# Mutating a minibinder against an Actinomycetes tetratricopeptide repeat protein

The starting design was a 64-residue minibinder, two helices joined by a loop, set against a tetratricopeptide repeat protein from Actinomycetes (possibly one domain of it).

Target sequence: MVGLGLLLDEKDLPEEAKHWIRKAAKKSDSEAMLILAILLRNTGHLEEAEHWLRKAVEQGNTNASVALGLLLQDTERTEEAEHWLRKAADAGNTIAMNNLGALLRETGRAEEAGHWFRLALKAQDSD

Starting binder sequence: SEDEEDEELAKEMLKEFRPLVLNFLAPGSGHDTKELNEIAKRFRKLLKEFLEERRRRREEERRQ

Predicted structure:
Amino acid sequence: MVGLGLLLDEKDLPEEAKHWIRKAAKKSDSEAMLILAILLRNTGHLEEAEHWLRKAVEQGNTNASVALGLLLQDTERTEEAEHWLRKAADAGNTIAMNNLGALLRETGRAEEAGHWFRLALKAQDSD
Amino acid sequence: SEDEEDEELAKEMLKEFRPLVLNFLAPGSGHDTKELNEIAKRFRKLLKEFLEERRRRREEERRQ
Repeated sequence: MVGLGLLLDEKDLPEEAKHWIRKAAKKSDSEAMLILAILLRNTGHLEEAEHWLRKAVEQGNTNASVALGLLLQDTERTEEAEHWLRKAADAGNTIAMNNLGALLRETGRAEEAGHWFRLALKAQDSD
Repeated sequence: SEDEEDEELAKEMLKEFRPLVLNFLAPGSGHDTKELNEIAKRFRKLLKEFLEERRRRREEERRQ
């Protein structure tokens, strides 16, 4: 369920939000692309959400790589999800390290998961 | 121009959303429909506040 009762009750506001965020995304603002994808995912537009996430990843946004991995994981594309989470984790994204660890544990690779959880803890302490 | 003002306001709004995005991406949070709805609701509230501020600023400029 894509949160139908909350967003569809205010029809003009979701479209107005998409309009404003789409303007920023056209200027290659990767945070705008990420937020647009979150809005699109919440309204059930998964293919368009993935499109914008991939564009944000091309701009170097590692949080978009995390969001892309989560979308792929939720749509049963687990091997692709691991790829994007690992790429962001290798780049030092702490959120990605934790999400990658969770994915690895879920798929039976507990020792490898532990490695990533420990790296995430070290990155948080450095912060 | 109006397009330049809109772009700048959108950038300011995006900075306000960064903590919400990070919460969405946290493990166990980022793919639950309930949490997506809460983030979308907060996003809509913040967007509404920024658009009201934008409207007020344009009204003040026209009064000069």

Binding was never measured, and every structure and outcome here was computed.

The binder's first helix lay across the target's helices. Its D3 and D6 formed salt bridges with target K23, its L9 and A10 rested on target W20, and its L14, F17, V21 and F24 covered a hydrophobic patch around target I35 and I38. Binder R18 paired with target E31, and binder L25 sat among target N63, V66, A67 and I95. The loop reached target R41, N98 and N99, and the second helix ran back toward target W20.

Each mutant was made from, and compared with, the best design so far, called the reference. All mutations were in the binder.

1. Following E52R, predicted binding was essentially unaltered. Neither side chain made lasting contact with the target from this second-helix position, which probably explains why reversing the charge mattered so little. Binder K48 gained a contact with target L13, but the mutation was not kept.

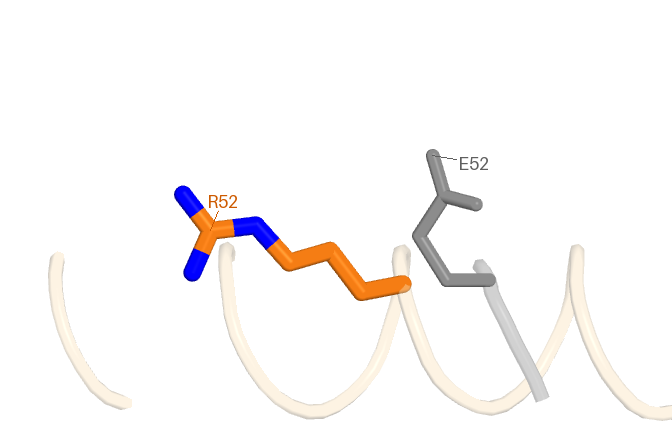
E52R, with the old side chain gray and the new one orange; target residues, blue in the close-ups, are too distant to be drawn here. Each close-up shows one of several predicted models, with close polar atoms joined by dashes; only those that persist from model to model count as bonds in the text.

2. When G30D was introduced, the computed verdict was no change. The backbone of loop residue G30 had hydrogen-bonded to target R41, whereas aspartate found no stable partner. That bond appeared dispensable, and the starting design remained the reference.

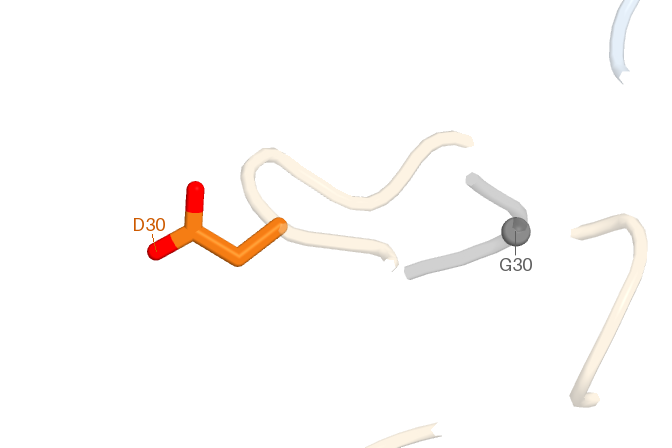
G30D, with the old binder laid onto the new pose and no target residue near enough to draw.

3. The predicted effect of N37S on binding was neutral. In the second helix, N37 had only brushed target V2, G3 and N42, so there was apparently little to lose when the shorter serine fell out of regular contact. Asparagine stayed.

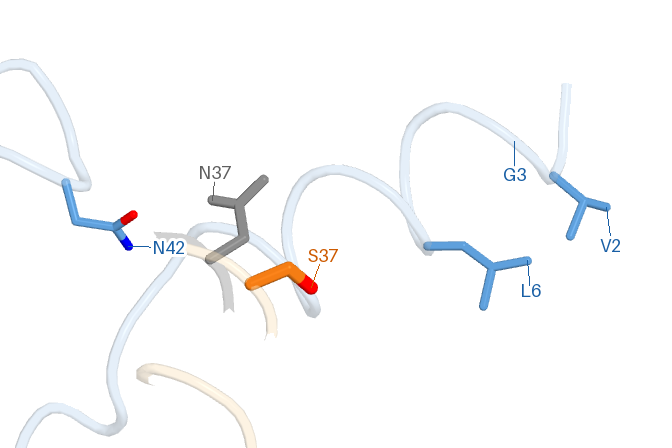
N37S with target V2, G3, L6 and N42.

4. Compared with the reference, L25R was predicted to bind worse and was discarded. Leucine had nestled against target N63, V66, A67 and I95, with a backbone hydrogen bond to target N99. The mutant could not be placed reliably, so its contacts are unknown. A long, charged side chain probably suited this largely nonpolar site poorly, since burying a charge means stripping away its water.

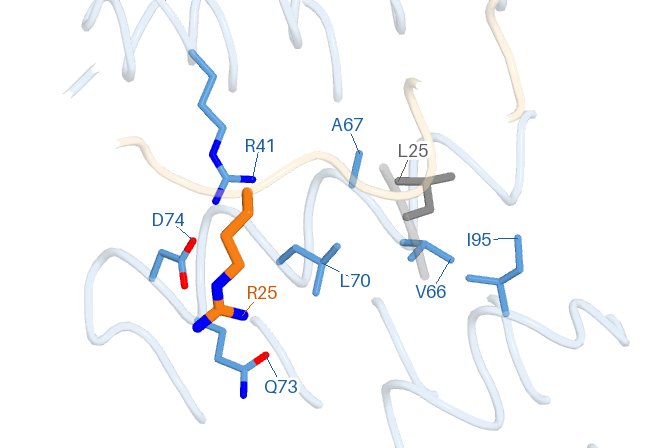
L25R laid onto the earlier design's pose, with target R41, V66, A67, L70 and I95 among those drawn.

5. N37Y/L51Y left modelled binding as it was. Binder Y37 lost the asparagine's faint contacts, while Y51 kept the leucine's contact with target W20 but not E16. The binder shifted, bringing its R44 against target L8 but separating its D3, A10 and L47 from target K23, W20 and A17, respectively. Together the larger rings offered no net gain, and neither was retained.

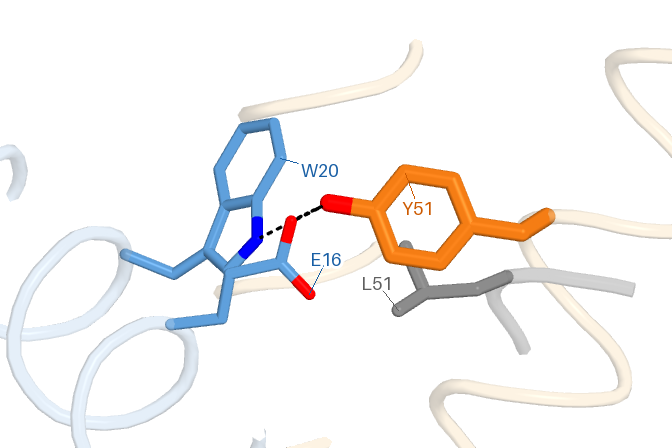
L51Y with target E16 and W20, the old binder laid onto the new pose.

6. After L36Q, expected binding was unchanged. Leucine, early in the second helix, had grazed target R41 and N42, and glutamine merely grazed target G3. Binder L9 also left target W20. So lightly engaged a position seemed to tolerate a polar side chain, and the reference stood.

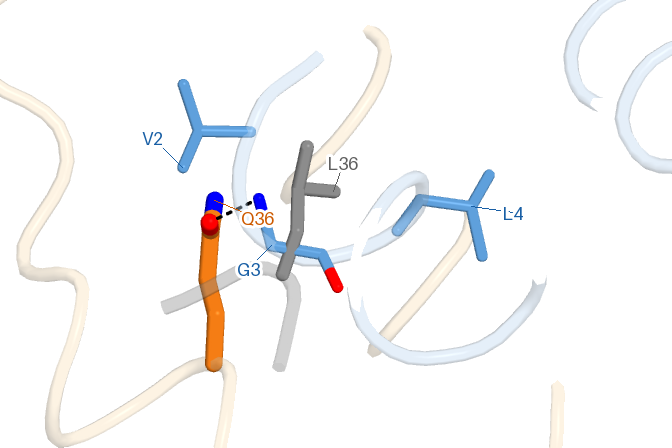
L36Q with target V2, G3 and L4, the old binder laid onto the new pose.

7. With A10L introduced, the prediction was an improvement, and this mutant became the reference. Alanine had rested on target W20, whereas leucine reached from the first helix to target A24. Binder K48 gained target L13, although binder D6 lost its salt bridge to target K23 and binder L9 left target W20. The larger hydrophobic side chain may have filled spare room between the helices, but its A24 contact came and went in later mutants and is unlikely to be the whole explanation.

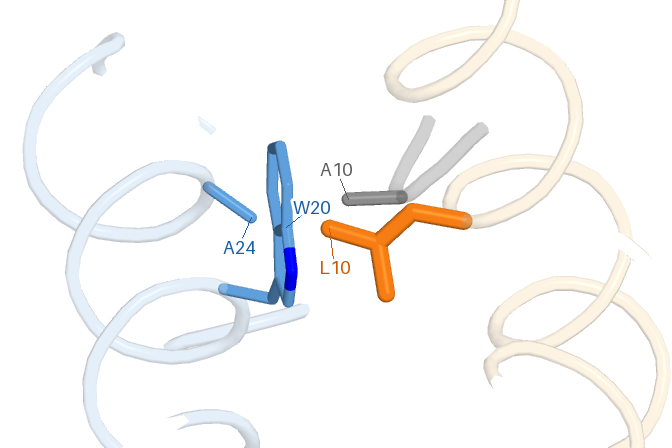
A10L with target W20 and A24.

8. The computed effect of F24Y was neutral. Tyrosine preserved the ring's contact with target I38 and both leaned on and hydrogen-bonded to target R41, while binder L14 lost target A32. A new hydrogen bond often just replaces one to water, which may be why it brought no advantage. Phenylalanine stayed.

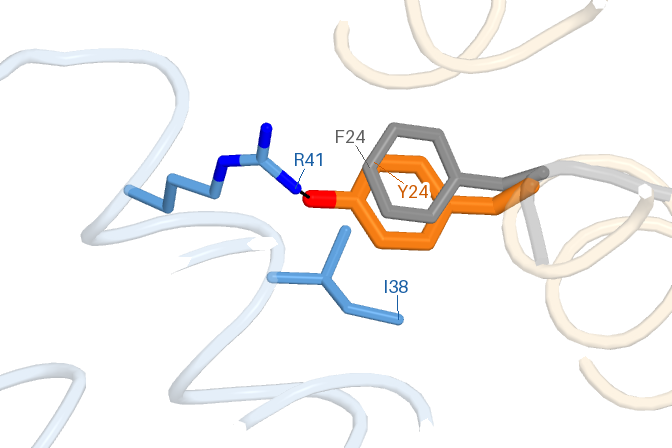
F24Y with target I38 and R41.

9. Against the reference, H31K was predicted to be equivalent and was not kept. The loop histidine had skimmed target R41, L70 and D74, and lysine made similarly slight contact with target Q73 and E106. Binder L14 again lost target A32. Merely bringing a positive charge near a glutamate did not appear to be enough.

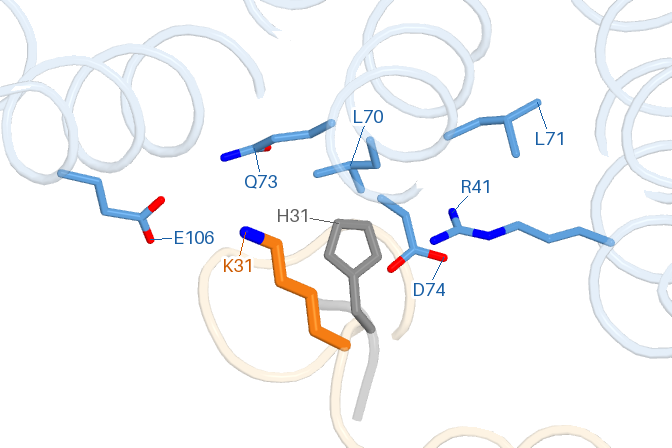
H31K with target R41, L70, L71, Q73, D74 and E106.

10. A40M left predicted binding where it stood. In the reference, this second-helix alanine only just reached target N42, whereas methionine settled against target L39 and N42. Elsewhere, binder D3, L10 and K48 lost target K23, A24 and L13, respectively. The gains and losses may have cancelled, and alanine was retained.

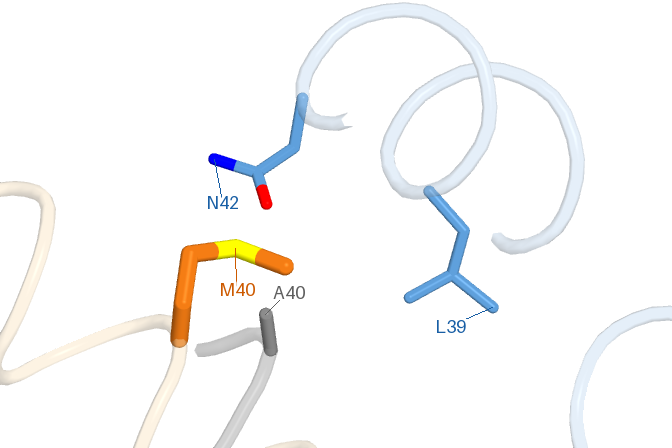
A40M with target L39 and N42.

11. Following R18G, predicted binding was greatly reduced, and the mutant was dropped. Arginine had formed a salt bridge with target E31, and with glycine no trustworthy arrangement of the complex emerged. Glycine both removes the charge and tends to destabilize a helix, so either change, or both, could have been responsible.

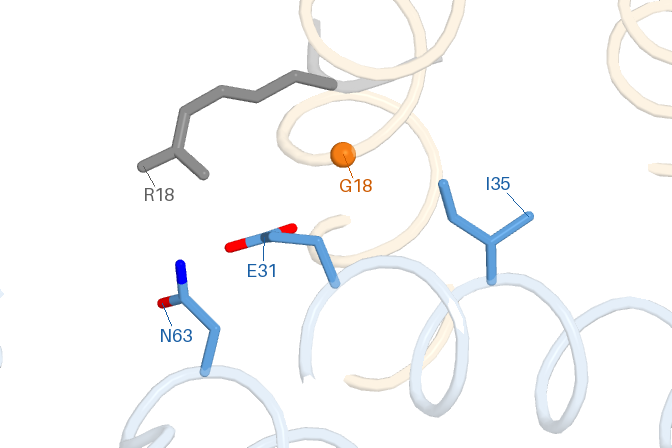
R18G laid onto the earlier design's pose, with target E31, I35 and N63.

12. When F17L was introduced, the computed verdict was improvement, making A10L/F17L the reference. Both side chains lay against target I35, and binder L10 and L14 actually lost target A24 and A32. The contacts therefore did not explain the gain, though the smaller leucine may have fitted more easily than the rigid ring.

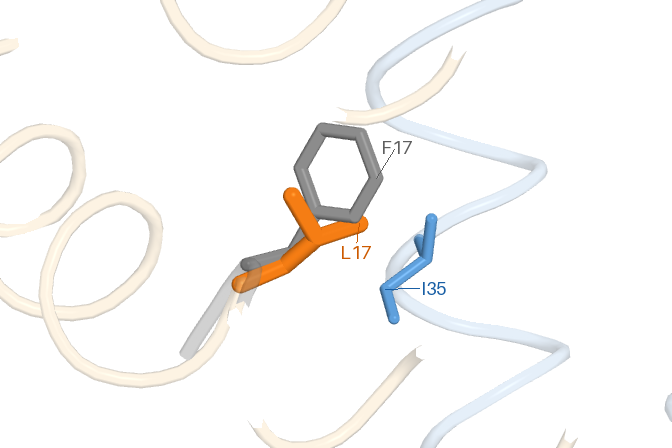
F17L with target I35.

13. The predicted effect of F43I/R54P was negative, and the pair was rejected. In the reference, binder F43 lay against target I21 and L39, of which isoleucine kept only L39. Proline lost the arginine's contact with target W20. The binder shifted, its L14 and V21 gaining target A32 and I35 while its L36, I39 and F50 lost target N42, I38 and W20. Proline lacks the backbone hydrogen that a helix uses for bonding and plausibly disturbed the second helix, but neither mutation was tested alone.

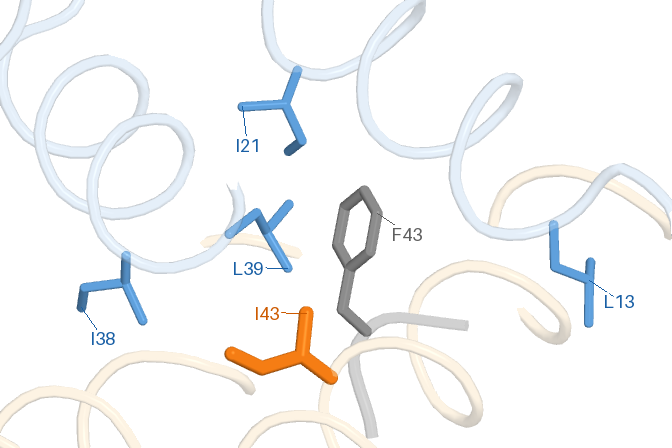
F43I with target L13, I21, I38 and L39.

14. Set beside the reference, F43M/F50Y was computed to be equivalent and was not carried forward. Methionine touched target I38 in place of I21 and L39, while tyrosine kept only a trace of binder F50's contact with target W20. The first helix gained contacts with target W20 and A24 as the second lost some with target N42 and I38, perhaps an even exchange.

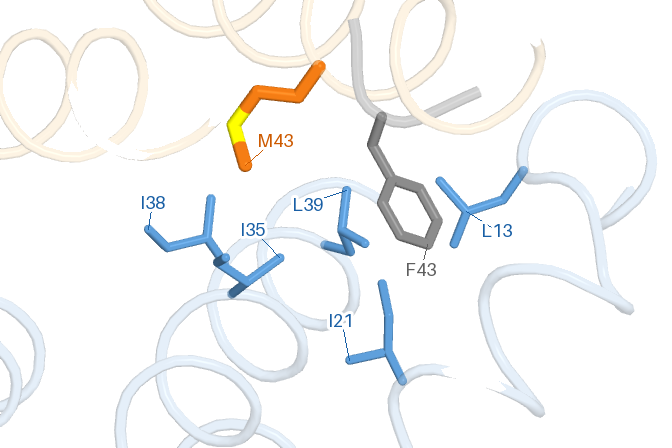
F43M with target L13, I21, I35, I38 and L39.

15. H31N/F43I greatly strengthened predicted binding, and this mutant became the reference. Histidine had by now been resting on target L70, and asparagine instead hydrogen-bonded to that residue's backbone. Isoleucine met target I35, I38 and L39, where phenylalanine had met I21 and L39. Binder L14 regained target A32, and target N42 gained a contact from binder A40 and a hydrogen bond from binder R44. A better-anchored loop and a snugger hydrophobic patch may both have helped. Neither mutation can be credited alone, especially as F43I had fared worse when paired with R54P.

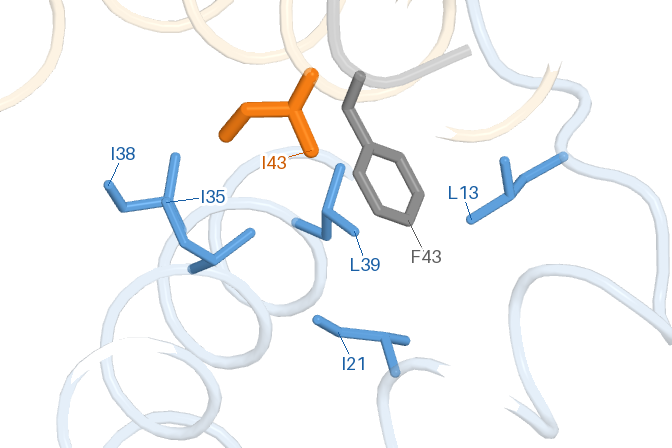
F43I with target L13, I21, I35, I38 and L39.

16. After A40R, modelled binding fell sharply, so alanine stayed. It had sat against target N42, which arginine scarcely touched. Binder L47 gained target E16, but binder E7 lost its salt bridge to target K23, and binder G30 and L36 both lost target R41. Because bulky methionine had been tolerated here, albeit in an earlier reference, size alone seemed an incomplete explanation. A positive charge near target R41 may have contributed.

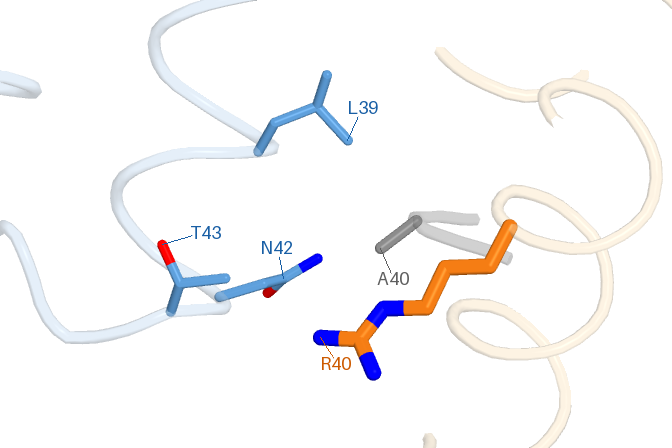
A40R with target L39, N42 and T43.

17. With A26Q/E52R introduced, the prediction was no change, and the pair was not kept. Glutamine in the loop, like alanine before it, only brushed target I95 and N99, and binder position 52 again had no lasting partner. Both positions seemed peripheral to the interface.

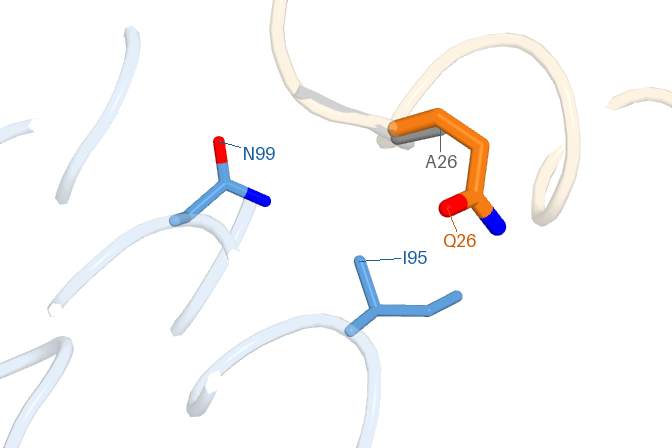
A26Q with target I95 and N99.

The best design overall was A10L/F17L/H31N/F43I. It was predicted to bind far better than the starting design, with a confidently modelled interface.

Final binder sequence: SEDEEDEELLKEMLKELRPLVLNFLAPGSGNDTKELNEIAKRIRKLLKEFLEERRRRREEERRQ

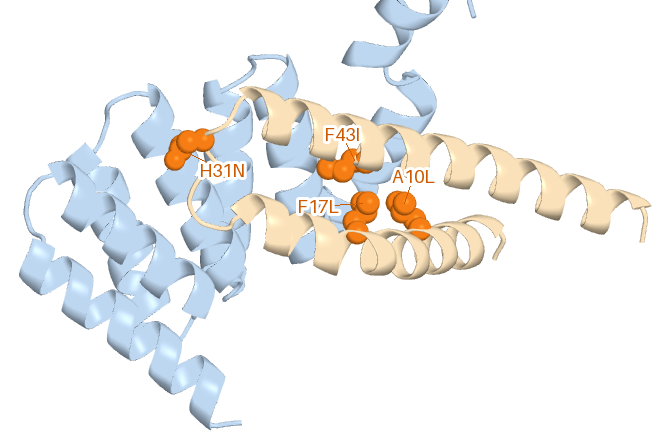
The final complex, with the target pale blue, the binder pale orange and the side chains that differ from the start as orange spheres.

The predictions favored compact aliphatic side chains against the hydrophobic patch at target I35, I38 and L39: leucine at binder position 17, and isoleucine at 43 when accompanied by a loop asparagine at 31 that bonded to the backbone of target L70. Near target W20 and A24 they favored more bulk, with leucine over alanine at binder position 10. They also favored retaining binder R18 opposite target E31, binder L25 against target V66 and A67, and a small residue at binder position 40 beside target N42. They disfavored arginine at binder positions 25 and 40, glycine at 18 and, less certainly, proline at 54, while mutations at lightly engaged positions made little difference.